Q: Which surface of the target does this antibody Fv cover? The target is an Actinomycetes general stress protein with an FMN-binding split barrel domain.

Target sequence: MDKHTTPAEHAANLDDLIKGQRFVMFTTRDADGALTSRPMTIAEREESVFRFITQGDNDVSTQSDGQQVNLSLMDGSAYVSMSGTGRVERDTAKKRELWNRIQEAYAGDAEDPANVILEVNVNTAEYWDGGSQVATLIGLAKAAVTGERPDQGEHGTVQL

Starting Fv: VH: QVQLVQSGAEVKKPGASVKVSCKASGYTFTLNLVNWMRQAPGQGLEWMGWIVAKDNSTTYADKFQGRVTFTLDTSISTAYMELSRLRSDDTAVYYCARPLPEIGLVLQYWGQGTLVTVSS VL: DVVMTQSPLSLPVTLGQPASISCRSSQSLLDSNGFNFLHWYLQKPGQSPQLLIYLASFRASGVPDRFSGSGSGTDFTLKISRVEAEDVGVYYCMQIFELPYTFGQGTKLEIK

A: The light chain covers a hydrophobic strand patch of F23, M25 and P39, plus neighboring loops. The heavy chain meets T41, T54, Q55 and the loop around Y106. Binder residues carry H: or L:, target residues have no prefix, and numbering is sequential along each chain. All structures and outcomes here are computed predictions about the interface, not measurements.

Q: How do H:V52F, H:E102Y and L:F35A change binding?

A: H:V52 rests on A105, H:E102 contacts T54 and hydrogen-bonds through its backbone to T41, and L:F35 covers F23, M25 and P39. Together the mutations erode predicted binding, so the start remains our reference, the best design so far. The variant cannot be placed reliably, though losing the L:F35 ring plausibly uncovers the hydrophobic patch.

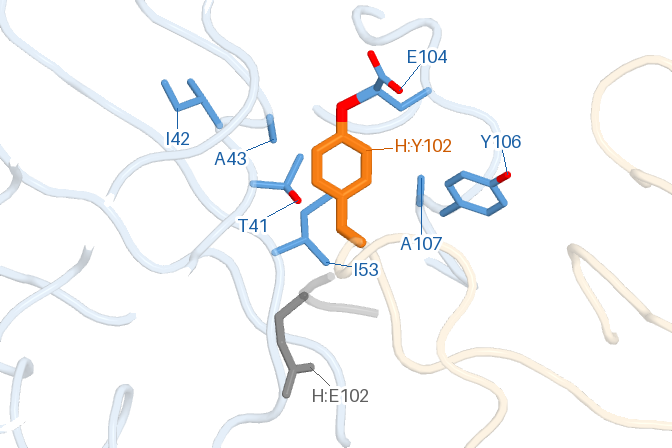
H:E102Y near T41, I53 and Y106, with the old side chain gray, the new one orange and target residues blue. The close-ups each come from a single predicted structure, whose polar contacts are dashed; the text counts only contacts that most of the models share.

Q: Would dropping H:T28S, H:P101N and L:L55E mean missing a better binder?

A: H:T28 grazes E111 and D112, H:P101 meets Q55, and L:L55 lies against P39. Drop them; predicted binding declines. The new contacts are uncertain, but a charge beside nonpolar P39 may be costly.

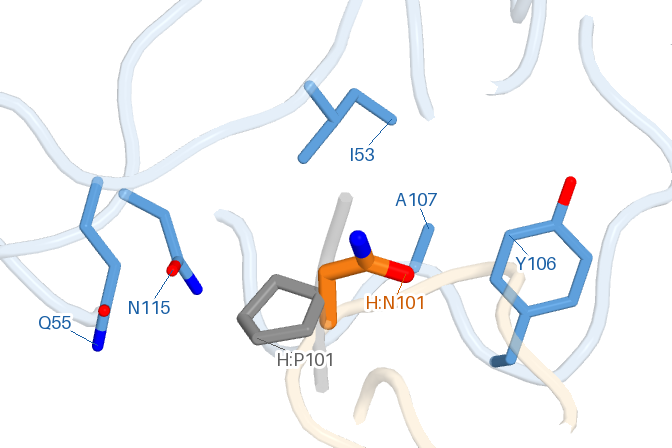
H:P101N near Q55 and N115, with the variant laid onto the reference pose.

Q: Should we expect improvement from H:T30H, H:L33I and H:V52M?

A: H:T30 hydrogen-bonds to D109, H:L33 contacts A105 and Y106, and H:V52 meets A105. Expect no meaningful change; the reference stays. Histidine lies against D109 and E111, bonding to D109 through its backbone. Both new hydrophobic residues reach A105, but isoleucine misses Y106, so gains and losses may cancel.

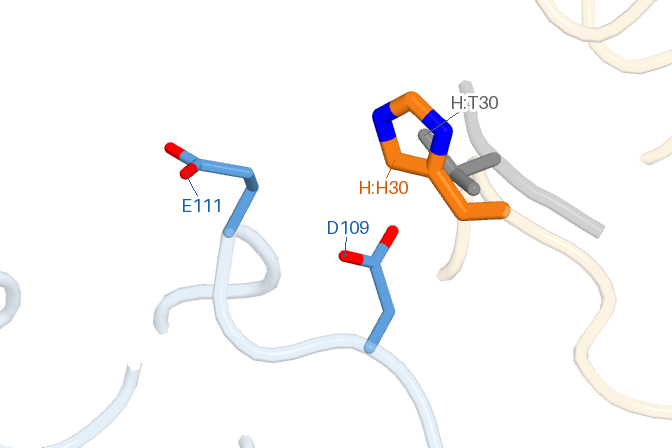
H:T30H beside D109 and E111.

Q: What do H:G104N and L:F58V do to binding?

A: H:G104 brushes T41 and Y106, while L:F58 covers M25 and P39. Modelled binding weakens, with no dependable pose. Asparagine may crowd the loop, and valine may be too short to replace the ring.

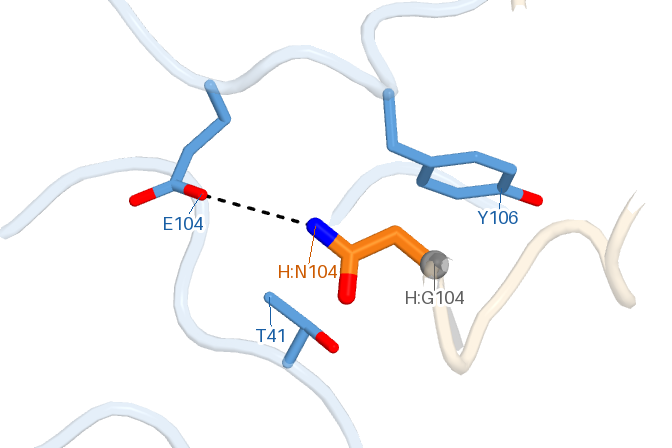
H:G104N near T41, E104 and Y106.

Q: Would I lose a better binder by skipping H:Y27R with L:F37D?

A: H:Y27 just reaches D112, and L:F37 sits against R22 and F23. Skip them; binding is predicted to fall. The geometry is unresolved, but possible charge pairing apparently cannot replace aromatic packing.

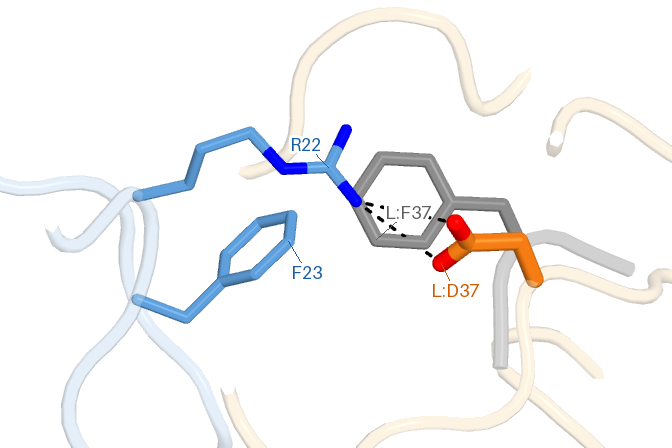
L:F37D beside R22 and F23.

Q: If we introduce H:V52M, H:K54W and L:F35M, should the binder improve?

A: H:V52 touches A105, H:K54 hydrogen-bonds to the W99 and I102 backbones, and L:F35 spans the hydrophobic patch. Expect a decline. No trustworthy pose emerges, but H:V52M also appears in the neutral round, so suspicion falls on the other two.

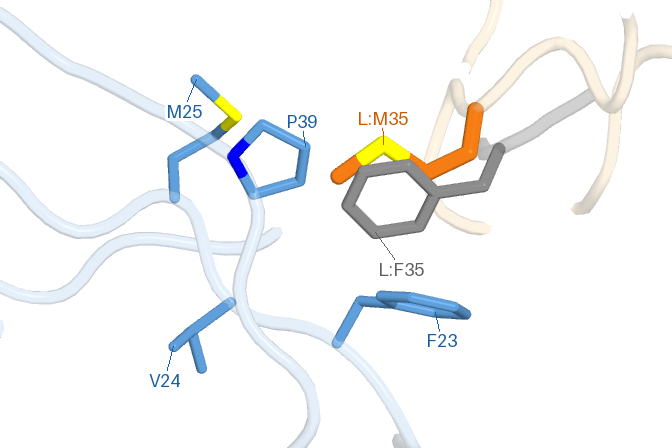
L:F35M near F23, M25 and P39.

Q: How does binding respond to H:L33Y, L:S32Y and L:F37W?

A: H:L33 meets A105 and Y106, L:S32 pairs backbones with G76, and L:F37 contacts R22 and F23. Predicted binding erodes. The larger rings may not fit, though their placement is uncertain.

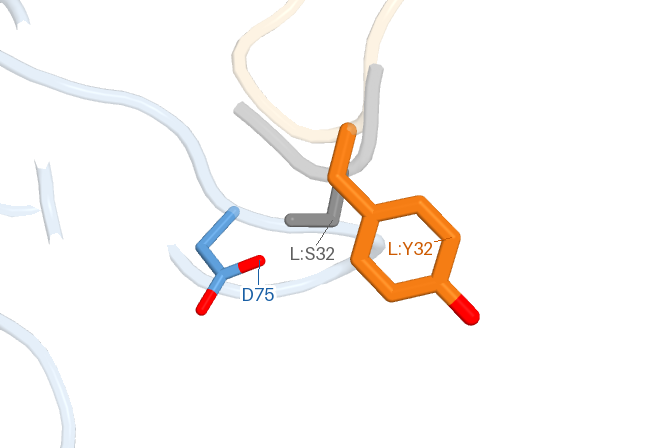
L:S32Y beside D75.

Q: Is H:R98T with L:F37E worth keeping on the panel?

A: H:R98 skims G108, and L:F37 leans on R22 and F23. Drop the pair; computed binding declines. Without a reliable structure the cause is open, but an acid again looks like a poor partner for F23.

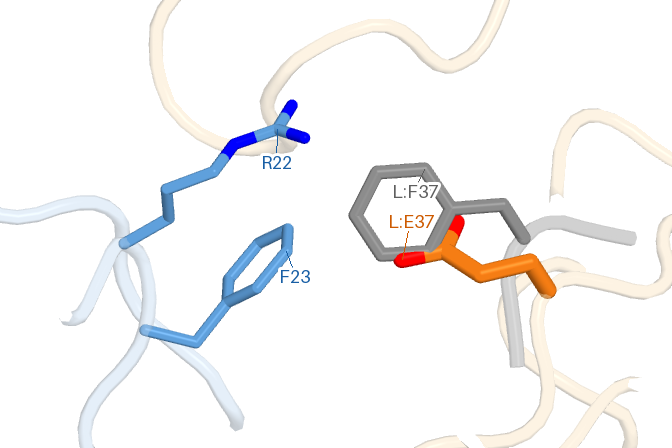
L:F37E beside R22 and F23.

Q: Should H:T30K and L:N33Q improve the binder?

A: H:T30 hydrogen-bonds to D109, and L:N33 to Q21. Improvement is expected, and this becomes the reference. Lysine finds no lasting contact, while glutamine lies against Q21 and M74 and bonds to the F23 backbone. Its extra reach probably explains the gain, although neither mutation is tested alone.

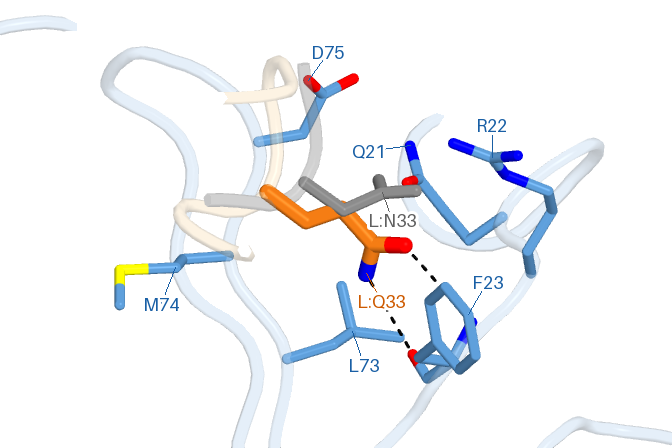
L:N33Q among Q21, F23 and M74.

Q: What is the effect of H:K30T, L:G34R and L:F58N?

A: H:K30 and L:G34 have no steady partners, while L:F58 covers M25 and P39. Predicted binding weakens. Threonine grazes D109 and arginine meets M74, but asparagine keeps only P39. Uncovering M25 is the likely cost.

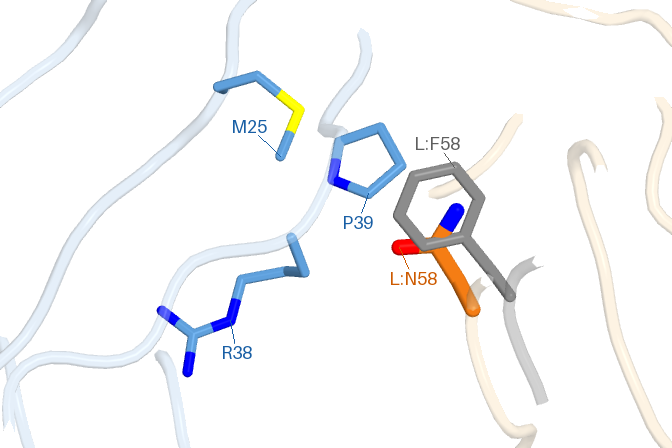
L:F58N near M25, R38 and P39.

Q: If I drop H:K30T, L:S32R and L:I96V, do I miss a better binder?

A: H:K30 and L:I96 lack stable contacts; L:S32 hydrogen-bonds to D75 and pairs backbones with G76. Keep them; predicted binding improves, and all three enter the reference. Arginine retains the G76 bond and forms a salt bridge with D75, threonine regains D109, and valine stays out of contact. Elsewhere, H:R98 gains a salt bridge with D112, H:P101 gains T54 and N115, and H:P99 loses Y106. Pairing with the target's acidic loop residues plausibly drives the improvement.

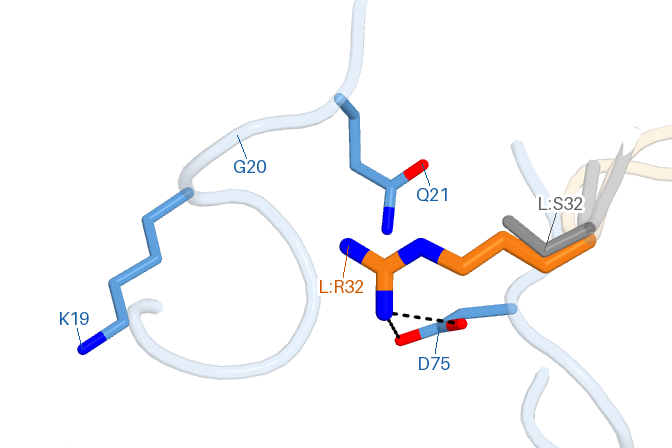
L:S32R near Q21 and D75.

Q: Can we expect a gain from H:I103V, H:L105I and L:F58N?

A: H:I103 contacts F23, P39 and M40, H:L105 meets Y106, and L:F58 covers M25 and P39. Expect a decline. Valine keeps only F23, isoleucine leaves Y106 to brush R22 and F23, and asparagine loses M25. Among other shifts, the H:R98 salt bridge disappears. Even conservative swaps seem to loosen this packing, though L:F58N could account for the decline.

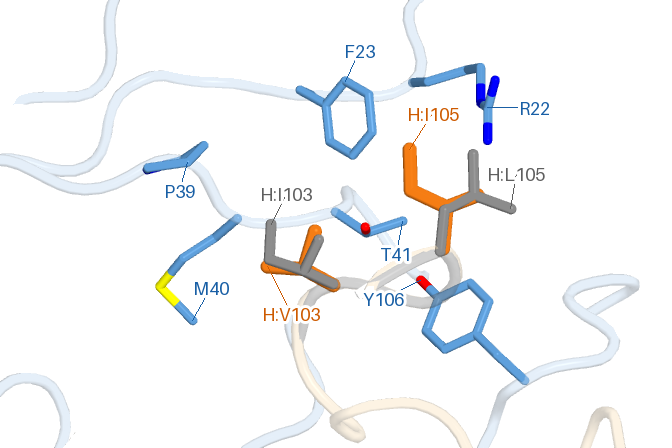
H:I103V and H:L105I near F23, P39, M40 and Y106.

Q: How do H:F29L, H:E102L and L:Q33Y affect binding?

A: H:F29 rests on P113, H:E102 hydrogen-bonds to T41 and T54, and L:Q33 to Q21 and the F23 backbone. Predicted binding falls sharply, leaving no credible pose. Leucine's side chain cannot hydrogen-bond, and tyrosine may not fit where glutamine does.

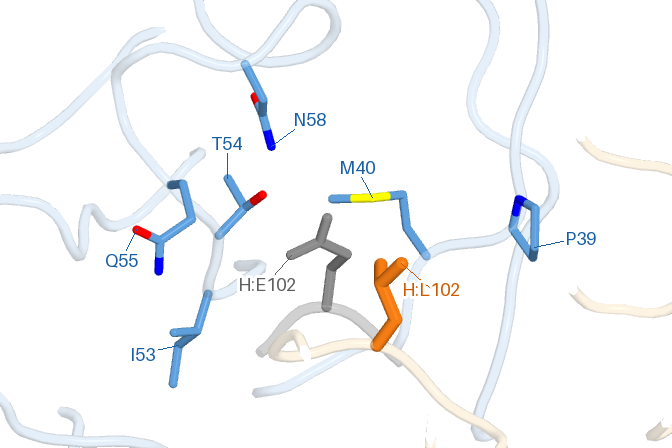
H:E102L near T54, Q55 and N58.

Q: Would leaving out H:I103L, L:F37A and L:Y54R cost us a better binder?

A: H:I103 touches F23, P39 and M40, L:F37 meets F23, and framework residue L:Y54 meets P39. Leave them out; modelled binding is far worse. The new arrangement is unclear, but all three border the same hydrophobic patch, so their effects may compound.

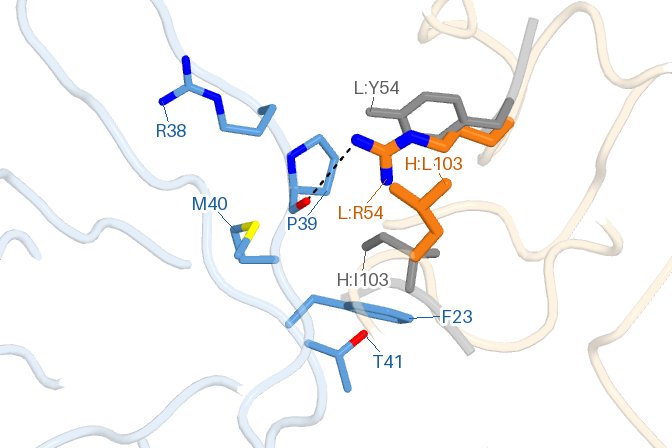
H:I103L and L:Y54R near F23, P39 and M40.

Q: Should binding improve with H:N32G, H:P101N and L:F35R?

A: H:N32 contacts W99 and bonds to the A107 backbone. H:P101 nestles against T54, Q55 and N115 and pairs backbones with G108, while L:F35 spans the hydrophobic patch. Expect a large decline. The pose is unreliable, but the heavy loops may become too flexible, and arginine brings charge to a nonpolar surface.

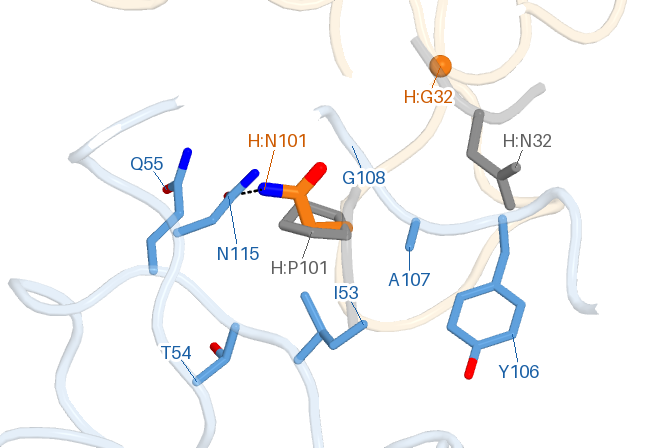
H:P101N and H:N32G near Q55, A107, G108 and N115.

Q: What happens to binding with H:V52Y, H:R98N and H:E102Y?

A: H:V52 grazes A105, H:R98 pairs with D112, and H:E102 bonds to T41 and T54. Predicted binding erodes severely. H:Y52 rests on A105 and H:Y102 on I53 and T54, but the salt bridge, the T54 hydrogen bond and the backbone pairing with T41 vanish. H:I103 also loses F23. Added bulk apparently cannot repay those losses.

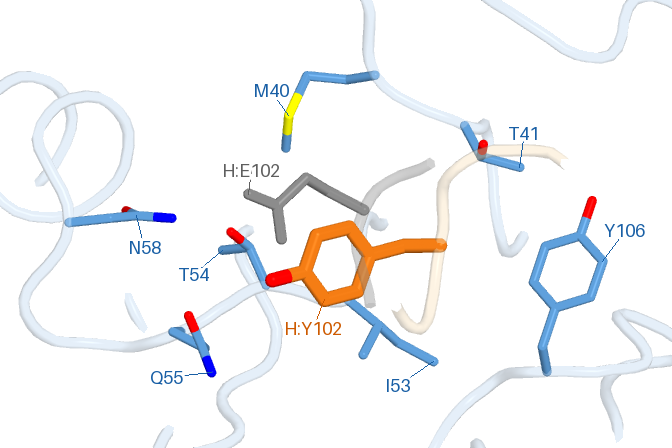
H:E102Y near T41, I53 and T54.

Q: Would omitting H:T28V, H:L100M and L:G34R mean missing a better binder?

A: H:T28 hydrogen-bonds to D112, H:L100 brushes Q55, and L:G34 skims M74. Keep them; predicted binding improves, making this the reference. Valine only grazes D112 and methionine has no steady partner, but arginine settles against M74. L:Q33 also gains packing with F23, while H:P101 loses T54. The added light-chain packing may help, but L:G34R also appears in a losing round with L:F58N, and the contacts do not settle the credit.

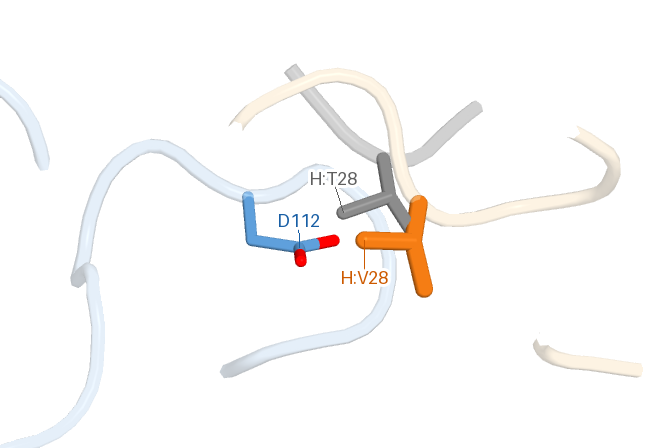
H:T28V beside D112.

Q: Which design is best overall?

A: This reference, carrying H:T28V, H:L100M, L:S32R, L:N33Q, L:G34R and L:I96V. It is predicted to bind far better than the start, with moderate confidence in the modelled interface.

Its sequence: VH: QVQLVQSGAEVKKPGASVKVSCKASGYVFTLNLVNWMRQAPGQGLEWMGWIVAKDNSTTYADKFQGRVTFTLDTSISTAYMELSRLRSDDTAVYYCARPMPEIGLVLQYWGQGTLVTVSS VL: DVVMTQSPLSLPVTLGQPASISCRSSQSLLDRQRFNFLHWYLQKPGQSPQLLIYLASFRASGVPDRFSGSGSGTDFTLKISRVEAEDVGVYYCMQVFELPYTFGQGTKLEIK

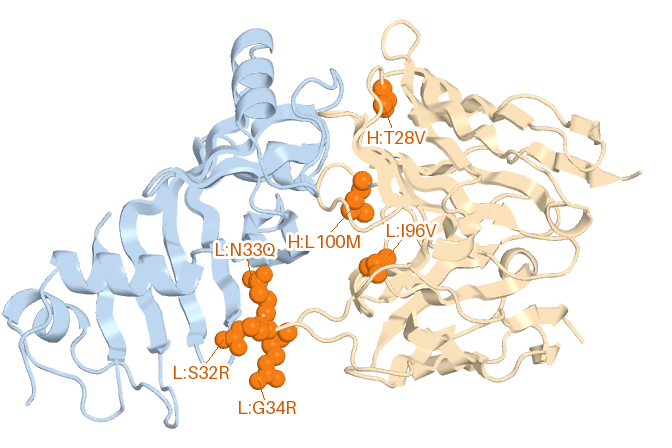
The final complex, with the target pale blue, the binder pale orange and side chains that differ from the start as orange spheres.

Q: What does this target want from a binder?

A: The predictions favor hydrophobic cover over F23, M25 and P39, from aromatic L:F35, L:F37, L:Y54 and L:F58 and aliphatic L:L55 and H:I103. They favor keeping rigid H:P101 against Q55 and H:E102 bonded to T41 and T54. Around that core, they favor partners for the acidic loops: L:R32 for D75, H:R98 for D112 and H:T30 for D109. Long side chains at L:Q33 and L:R34 add reach toward M74.

They disfavor shrinking or charging the hydrophobic cover, and trading hydrogen bonds or salt bridges in the third heavy-chain loop for bulk. Since every round combines mutations, each single-position preference remains an inference.